# Side-chain swaps in a minibinder against YceH

The target is the UPF0502 protein YceH from Escherichia coli.

Target sequence: MKYQLTALEARVIGCLLEKQVTTPEQYPLSVNGVVTACNQKTNREPVMNLSESEVQEQLDNLVKRHYLRTVSGFGNRVTKYEQRFCNSEFGDLKLSAAEVALITTLLLRGAQTPGELRSRAARMYEFSDMAEVESTLEQLANREDGPFVVRLAREPGKRENRYMHLFSGEVEDQPAVTDMSNAVDGDLQARVEALEIEVAELKQRLDSLLAHLGD

Starting binder sequence: MSLTELAFEALKAAREEVEDASLKRDADALIEMLKDPKTKVSLVLMIDGKGNKGVIINISNPEEQIDFFIPGHLESKASELARELIKIAEAQLQ

The predicted pose of the binder on its target:
């Protein structure tokens, strides 16, 4: 309830967190910079095509919510925006560099496995091994001021569970436990039914053959 | 070798070495962007908690800004080229 970010708000915050680390010399961003970052064809799931007016609306809303602040520049005084979502001097949310990298990746891409997070977050924080990724996710899931992530049920055929951030609220639109359980049970049930039909056909053919040979 | 040429070679090597399909697509996109003469390349030096160095290759033009990270401490072609980029990034801080 506290955060309840919309999809567009999450994208904007994710972009500012990302650029603060990856292109610090170009941070904070103007509205045009935010539009470009939000609409990137890489490192974004989904790819978006937001207009300047749509992005400006999100920036204004986020400033009102104290997740961003405006910064005055020198010269022509182009308004720029910096994130106040985490690690600000007077803000409540404090995240380690590893935690920022994972949360940013989840804000920009949606649910990810720990393996995907390790490779896709490396441009923000290089995890030394999978144990560090998983430990960081566990910390995010168990924080006193959180939780901030949740582990989703493992998808059929996947080796890892996906994780999703909780800054947009519950993850009901990604219900994995029931779907994975039902999918496995339903698939197995269908296979059993098909096999029972095949066995019945073979028995009928065998009985016919035996009747022909016997009496 | 120019900064652009070195970034191009580093991205080509990284593209072959990464297993993640999303990162392969990212590398391919950056390689294609480098063909545009309006494209600018910049570098960000990264140092992890163990003191290992790496480089972010930032590639931008008026419509797009994309980055790609290559670690500098591995025994790979991409890391070898990243170490040359790291030297350039360090020299630019002086």
């Amino acid at each position: 309830m506290k955060y309840q970010l919309t999809a567009l708000e999450a994208r904007v915050i994710g972009c500012l967190l990302e650029k603060q680390v990856t292109t610090p010399e170009q941070y904070p961003l103007s509205v045009n910079g935010v539009v470009t970052a939000c609409n990137q064809k890489t490192n974004r799931e989904p790819v978006m095509n937001l207009s300047e007016s749509e992005v400006q609306e999100q920036l204004d809303n986020l400033v009102k919510r104290h997740y961003l602040r405006t910064v005055s520049g020198f010269g022509n005084r182009v308004t720029k925006y910096e994130q106040r979502f985490c690690n600000s001097e007077f803000g409540d949310l404090k995240l380690s560099a590893a935690e920022v990298a994972l949360i940013t990746t989840l804000l920009l891409r949606g649910a990810q496995t720990p393996g995907e997070l390790r490779s896709r977050a490396a441009r923000m924080y290089e995890f030394s091994d999978m144990a560090e990724v998983e430990s960081t996710l566990e910390q995010l899931a168990n924080r006193e001021d959180g939780p901030f992530v949740v582990r989703l049920a493992r998808e059929p055929g996947k080796r890892e569970n996906r994780y999703m951030h909780l800054f947009s609220g519950e993850v009901e639109d990604q219900p994995a436990v029931t779907d994975m359980s039902n999918a496995v049970d339903g698939d197995l049930q269908a296979r059993v039914e098909a096999l029972e039909i095949e066995v019945a056909e073979l028995k009928q053919r065998l009985d016919s053959l035996l009747a022909h040979l016997g009496d | 070798m120019s900064l652009t040429e070195l970034a191009f070679e580093a991205l080509k090597a990284a593209r072959e070495e990464v297993e993640d399909a999303s990162l392969k697509r990212d590398a391919d996109a950056l390689i294609e962007m480098l063909k545009d003469p309006k494209t600018k390349v910049s570098l960000v030096l990264m140092i992890d908690g163990k003191g290992n160095k790496g480089v972010i290759i930032n590639i931008s033009n008026p419509e797009e800004q994309i980055d790609f990270f290559i670690p500098g401490h591995l025994e790979s072609k991409a890391s070898e080229l990243a170490r040359e980029l790291i030297k350039i990034a360090e020299a630019q801080l002086q």

All structures and effects on binding described here are computed, and none has been tested experimentally.

## 1. D26S

The starting binder is the first reference. Its D26, in helix 2, rests against target loop residue T42. Taken on its own, D26S is predicted to disfavor binding strongly. The variant cannot be placed reliably on the target, so its contacts are uncertain. Serine may lack the reach or charge needed here, and D26 stays.

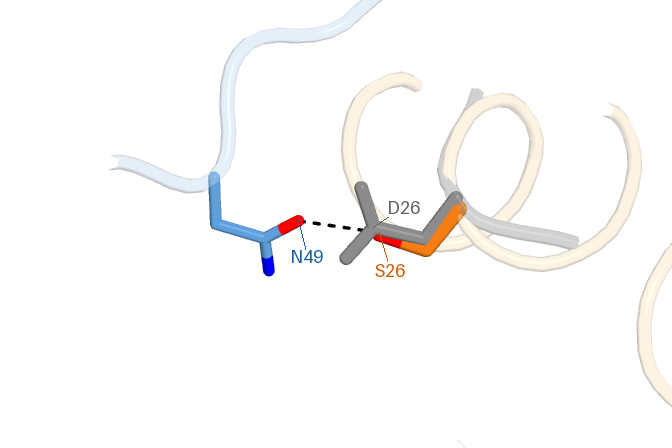
D26S near target N49, with the old binder overlaid on the new pose, the old side chain gray, the new one orange and target residues blue. Only one of the repeated predictions is pictured each time, with dashes for its possible hydrogen bonds; only those that persist from model to model count as bonds in the text.

## 2. L23Q/Q65E

Binder L23, in helix 2, lies against target S119, and Q65, in strand 3, hydrogen-bonds to target Q26. Per the model, binding after L23Q/Q65E moves sharply downward from the reference, which is retained. No dependable binding geometry emerges. Losing a hydrophobic contact or replacing a hydrogen-bond donor with a charged acceptor could each be responsible.

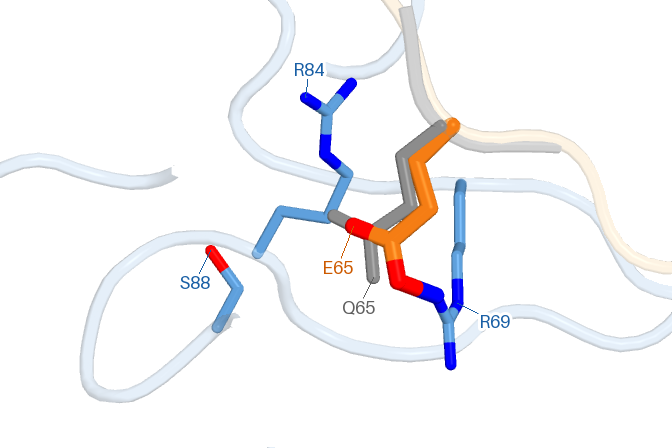
Q65E with target R69, R84 and S88, the old binder superimposed on the new pose.

## 3. S22W/D67W

Binder S22, in helix 2, hydrogen-bonds to target R109. D67, in strand 3, touches and hydrogen-bonds to target T22 and forms a salt bridge with R123, close to the like-charged E18. S22W/D67W in the binder greatly weakens predicted binding and is dropped. The model finds no convincing arrangement of the complex. Bulky rings probably fit poorly in place of small polar groups, although neither swap can be blamed separately.

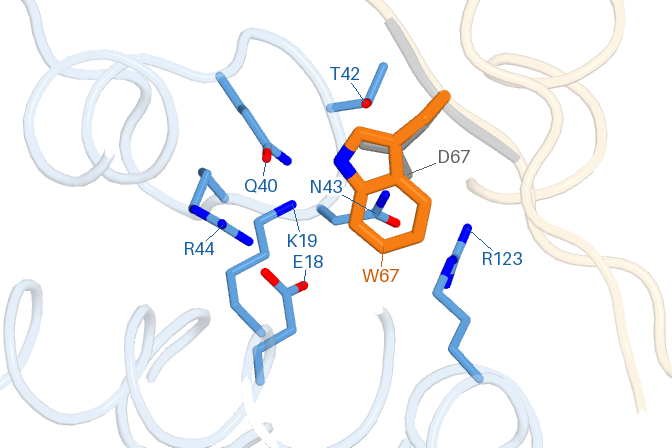
D67W among target E18, K19, T42 and R123, the old binder overlaid on the new pose.

## 4. V44N/E63Y

Binder V44, in strand 1, contacts target P24, while loop residue E63 only grazes target T36. With V44N/E63Y in place, modeled binding falls, and the reference stands.

N44 hydrogen-bonds to target E25 and the T22 backbone, and Y63 finds no stable partner. Despite gains at binder M46 and D67, N58 and E64 lose their hydrogen bonds to the target backbone. The new contacts may not repay these losses, but the share of each swap is unresolved.

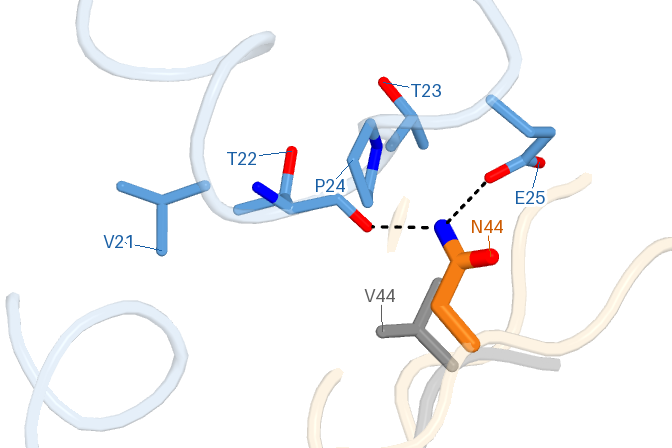
V44N beside target T22, P24 and E25.

## 5. F69R

Binder F69, in strand 3, lies across target A122, R123 and E126. The predicted effect of F69R on binding is a slight reduction, so F69 stays. Arginine still touches R123, hydrogen-bonds to the A122 backbone and forms a salt bridge with E126, while binder D20 loses its hydrogen bond to target S119. The new polar bonds may not quite replace the packing of a flat ring.

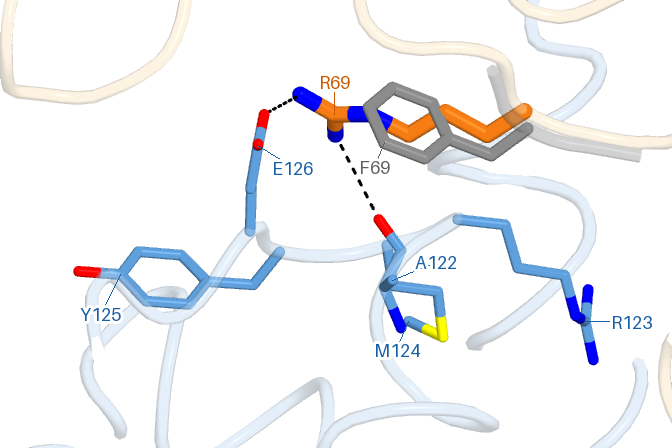
F69R against target A122, R123 and E126.

## 6. V44T

This swap places a hydroxyl on binder position 44, where valine touches target P24. Taken on its own, V44T appears about binding-neutral in the model and is not adopted. Threonine contacts target T22 and hydrogen-bonds to its backbone, while binder N58 loses its own bond there. One interaction seems to be traded for another.

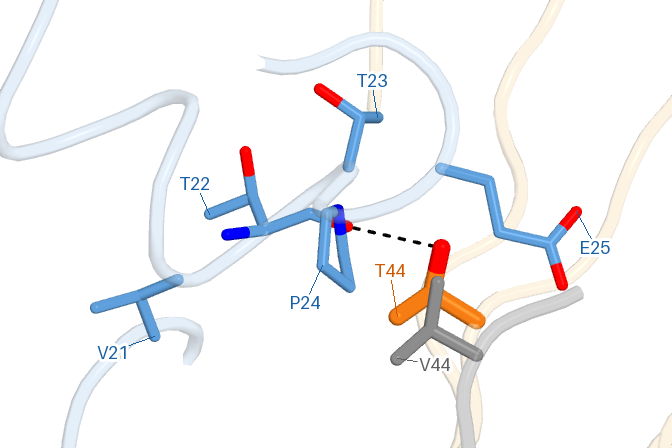
V44T beside target T22, T23 and P24.

## 7. A29I/G49P

Binder A29, in helix 2, scarcely reaches target T42, and loop residue G49 has no persistent target contact. Per the model, binding after A29I/G49P moves far upward, and this variant becomes the reference.

I29 now sits against target T42 and P49 against Y125, and binder H73 gains a hydrogen bond to target E126. Isoleucine plausibly fills space that alanine leaves empty, while proline may both stiffen the loop and offer a nonpolar surface to the tyrosine. Their separate contributions are unknown.

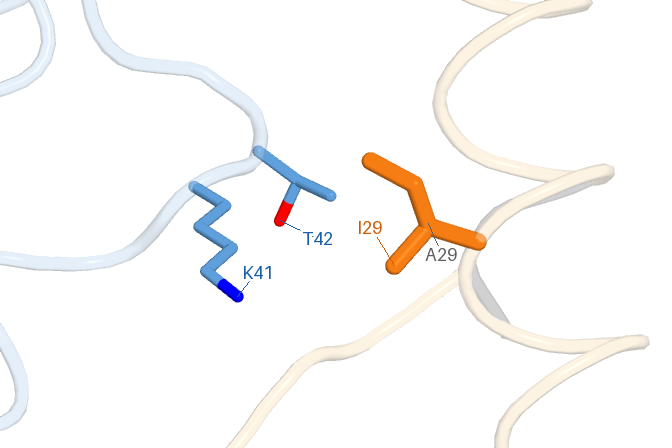
A29I next to target K41 and T42.

## 8. N58L

Binder N58, in strand 2, hydrogen-bonds to the backbone of target T22 and leans on T23. N58L weakens predicted binding to the target, so N58 is kept. Leucine preserves the T23 contact, and binder V44 shifts from target P24 to T22. The likely cost is the backbone hydrogen bond, which a hydrocarbon side chain of similar size cannot make.

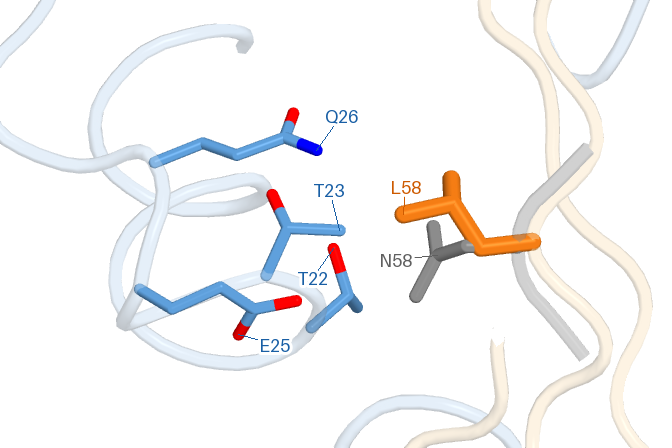
N58L with target T22, T23, E25 and Q26.

## 9. F69R

The swap recurs in the binder carrying A29I/G49P, where F69 contacts target A122 and R123. With F69R in place, computed binding falls steeply, and the reference is unchanged.

Arginine makes the same contacts as in variant 5, but binder N58 loses its bond to the target T22 backbone and E64 its salt bridge with target K41. These losses may account for the larger penalty. In both backgrounds, the model prefers the ring to an added ion pair.

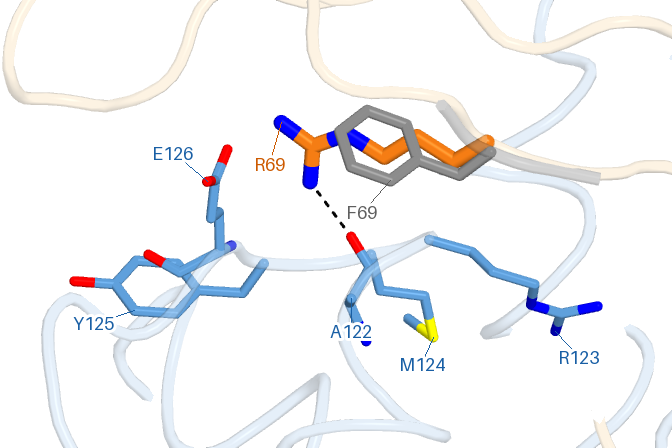
F69R alongside the target segment from A122 to E126.

## 10. I66L

Binder I66, in strand 3, touches target Q40 and T42. The expected effect of I66L on binding, judged against the reference, is an improvement, and the swap is carried forward. Leucine keeps only the Q40 contact, so the contacts do not explain the gain. Moving the side-chain branch away from the backbone might ease crowding against this target loop.

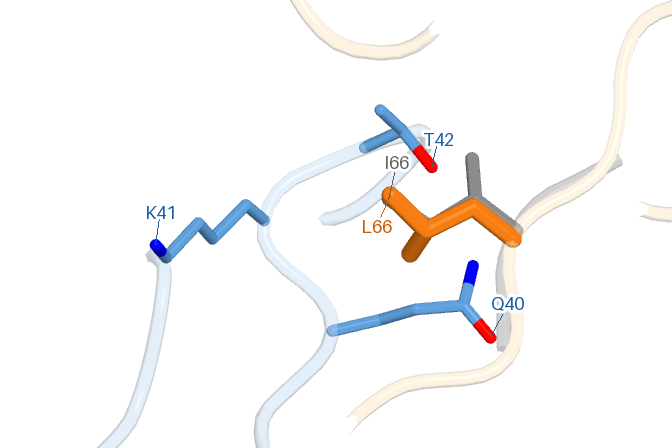
I66L beside target Q40, K41 and T42.

## 11. D48N

Binder D48, in strand 1, holds its negative charge close to that of target E126. Taken on its own, D48N appears to favor binding slightly in the model, and it joins the reference. Asparagine hydrogen-bonds to E126. An amide of nearly the same shape probably helps by removing the repulsion and supplying a donor to the carboxylate.

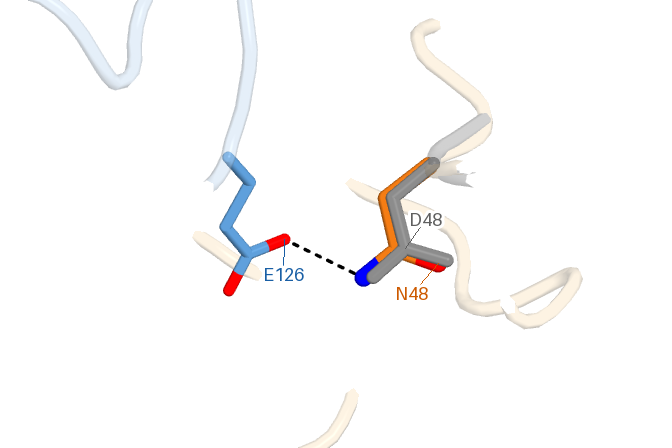
D48N opposite target E126.

## 12. E64D

Binder E64, in strand 3, forms a salt bridge with target K41. Per the model, binding after E64D moves neither clearly up nor down, and E64 remains. The shorter aspartate loses the bridge and only brushes target T36, while binder M46 and Q65 gain contacts with target M124 and T23, respectively. Either the bridge contributes little or these gains offset it.

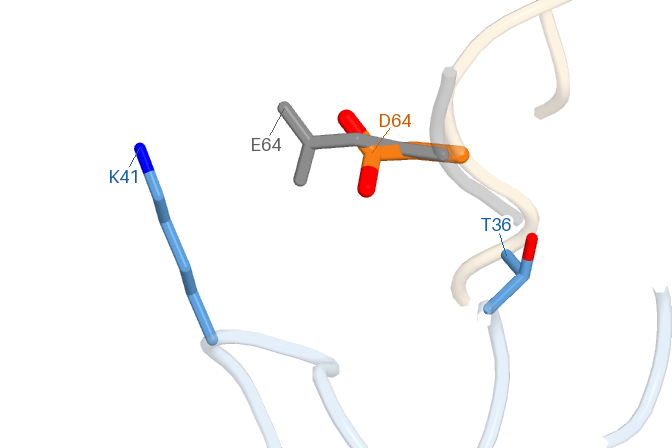
E64D with target T36 and K41.

## 13. N48K

Binder N48 donates a hydrogen bond to target E126. N48K weakens modeled binding to the target and is set aside.

Lysine lies along E126 without forming a salt bridge and hydrogen-bonds to the target A122 backbone. Some contacts appear elsewhere, but binder P49 leaves target Y125 and N58 loses its bond to target T22. The long side chain may disturb the fit, which suggests that size matters here as well as charge.

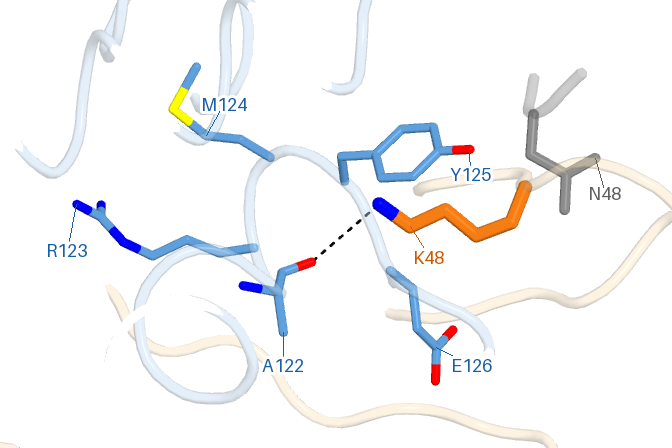
N48K near target A122, Y125 and E126.

## 14. L66G

Binder L66 rests on target Q40, and this swap removes its side chain. With L66G in place, predicted binding rises slightly, giving a new reference.

Glycine makes little contact itself. However, binder L30 now reaches target T42, Q65 hydrogen-bonds to target Q40 while losing a backbone bond to K19, and E64 exchanges its salt bridge with target K41 for a bond to that residue's backbone. Together with I66L, this suggests that less bulk near the strand lets neighboring residues settle against the target loop.

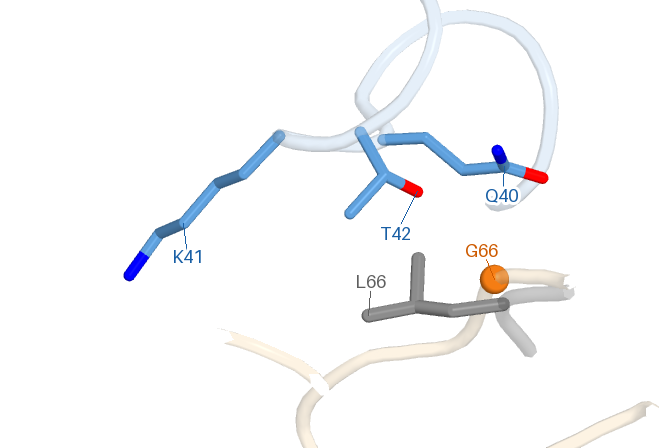
L66G beside target Q40, K41 and T42.

## 15. V44T

In the current reference, binder V44 only skims the target stretch from V21 to E25. The computed effect of V44T on binding is roughly neutral, and valine is retained. Threonine again touches target T22 and hydrogen-bonds to its backbone, while binder D67 loses contact with T22. The new bond may merely balance that loss and the cost of taking a hydroxyl out of water.

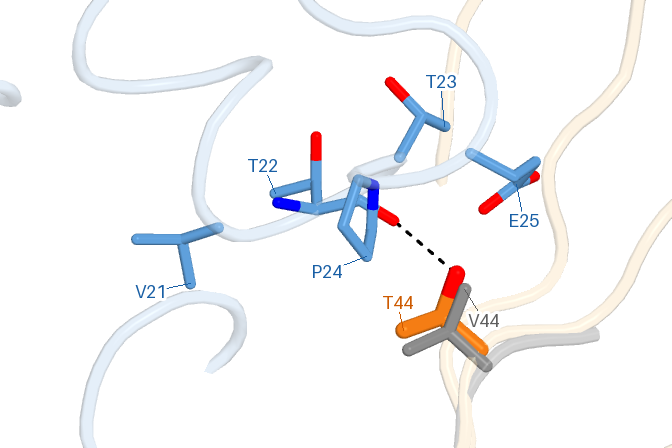
V44T alongside the target segment from V21 to E25.

## Final design and target preferences

The best design is variant 14, which carries A29I/D48N/G49P/I66G. It is predicted to bind far better than the start, with a confidently modeled interface.

Final binder sequence: MSLTELAFEALKAAREEVEDASLKRDADILIEMLKDPKTKVSLVLMINPKGNKGVIINISNPEEQGDFFIPGHLESKASELARELIKIAEAQLQ

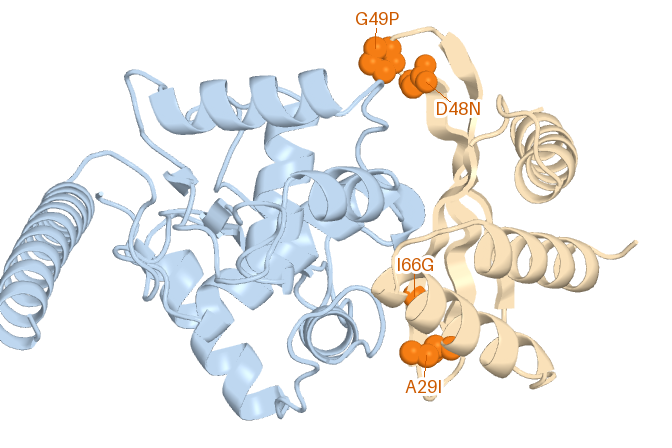
The final complex, with the target pale blue, the binder pale orange and side chains that differ from the start shown as orange spheres.

Around target Q40 to N43, the predictions favor nonpolar contacts from binder I29 and L30, a polar Q65, and little bulk at position 66. Aspartate is preferred to serine at binder position 26, where in the final model it touches target T42, hydrogen-bonds to the N43 backbone and pairs with R109.

Along target A122 to E126, they favor an aromatic ring at binder position 69, a short neutral amide at 48, and proline at 49, although P49 and I29 are assessed only together. Near target T22, binder position 58 is best left able to hydrogen-bond to the backbone. Position 44 accepts valine or threonine, and position 64 either acidic residue.

The predictions argue against long cationic side chains at binder positions 48 and 69, despite the nearby target E126. They also disfavor S22W/D67W, L23Q/Q65E and V44N/E63Y as pairs. Overall, they favor close nonpolar packing and compact polar groups that leave neighboring contacts intact.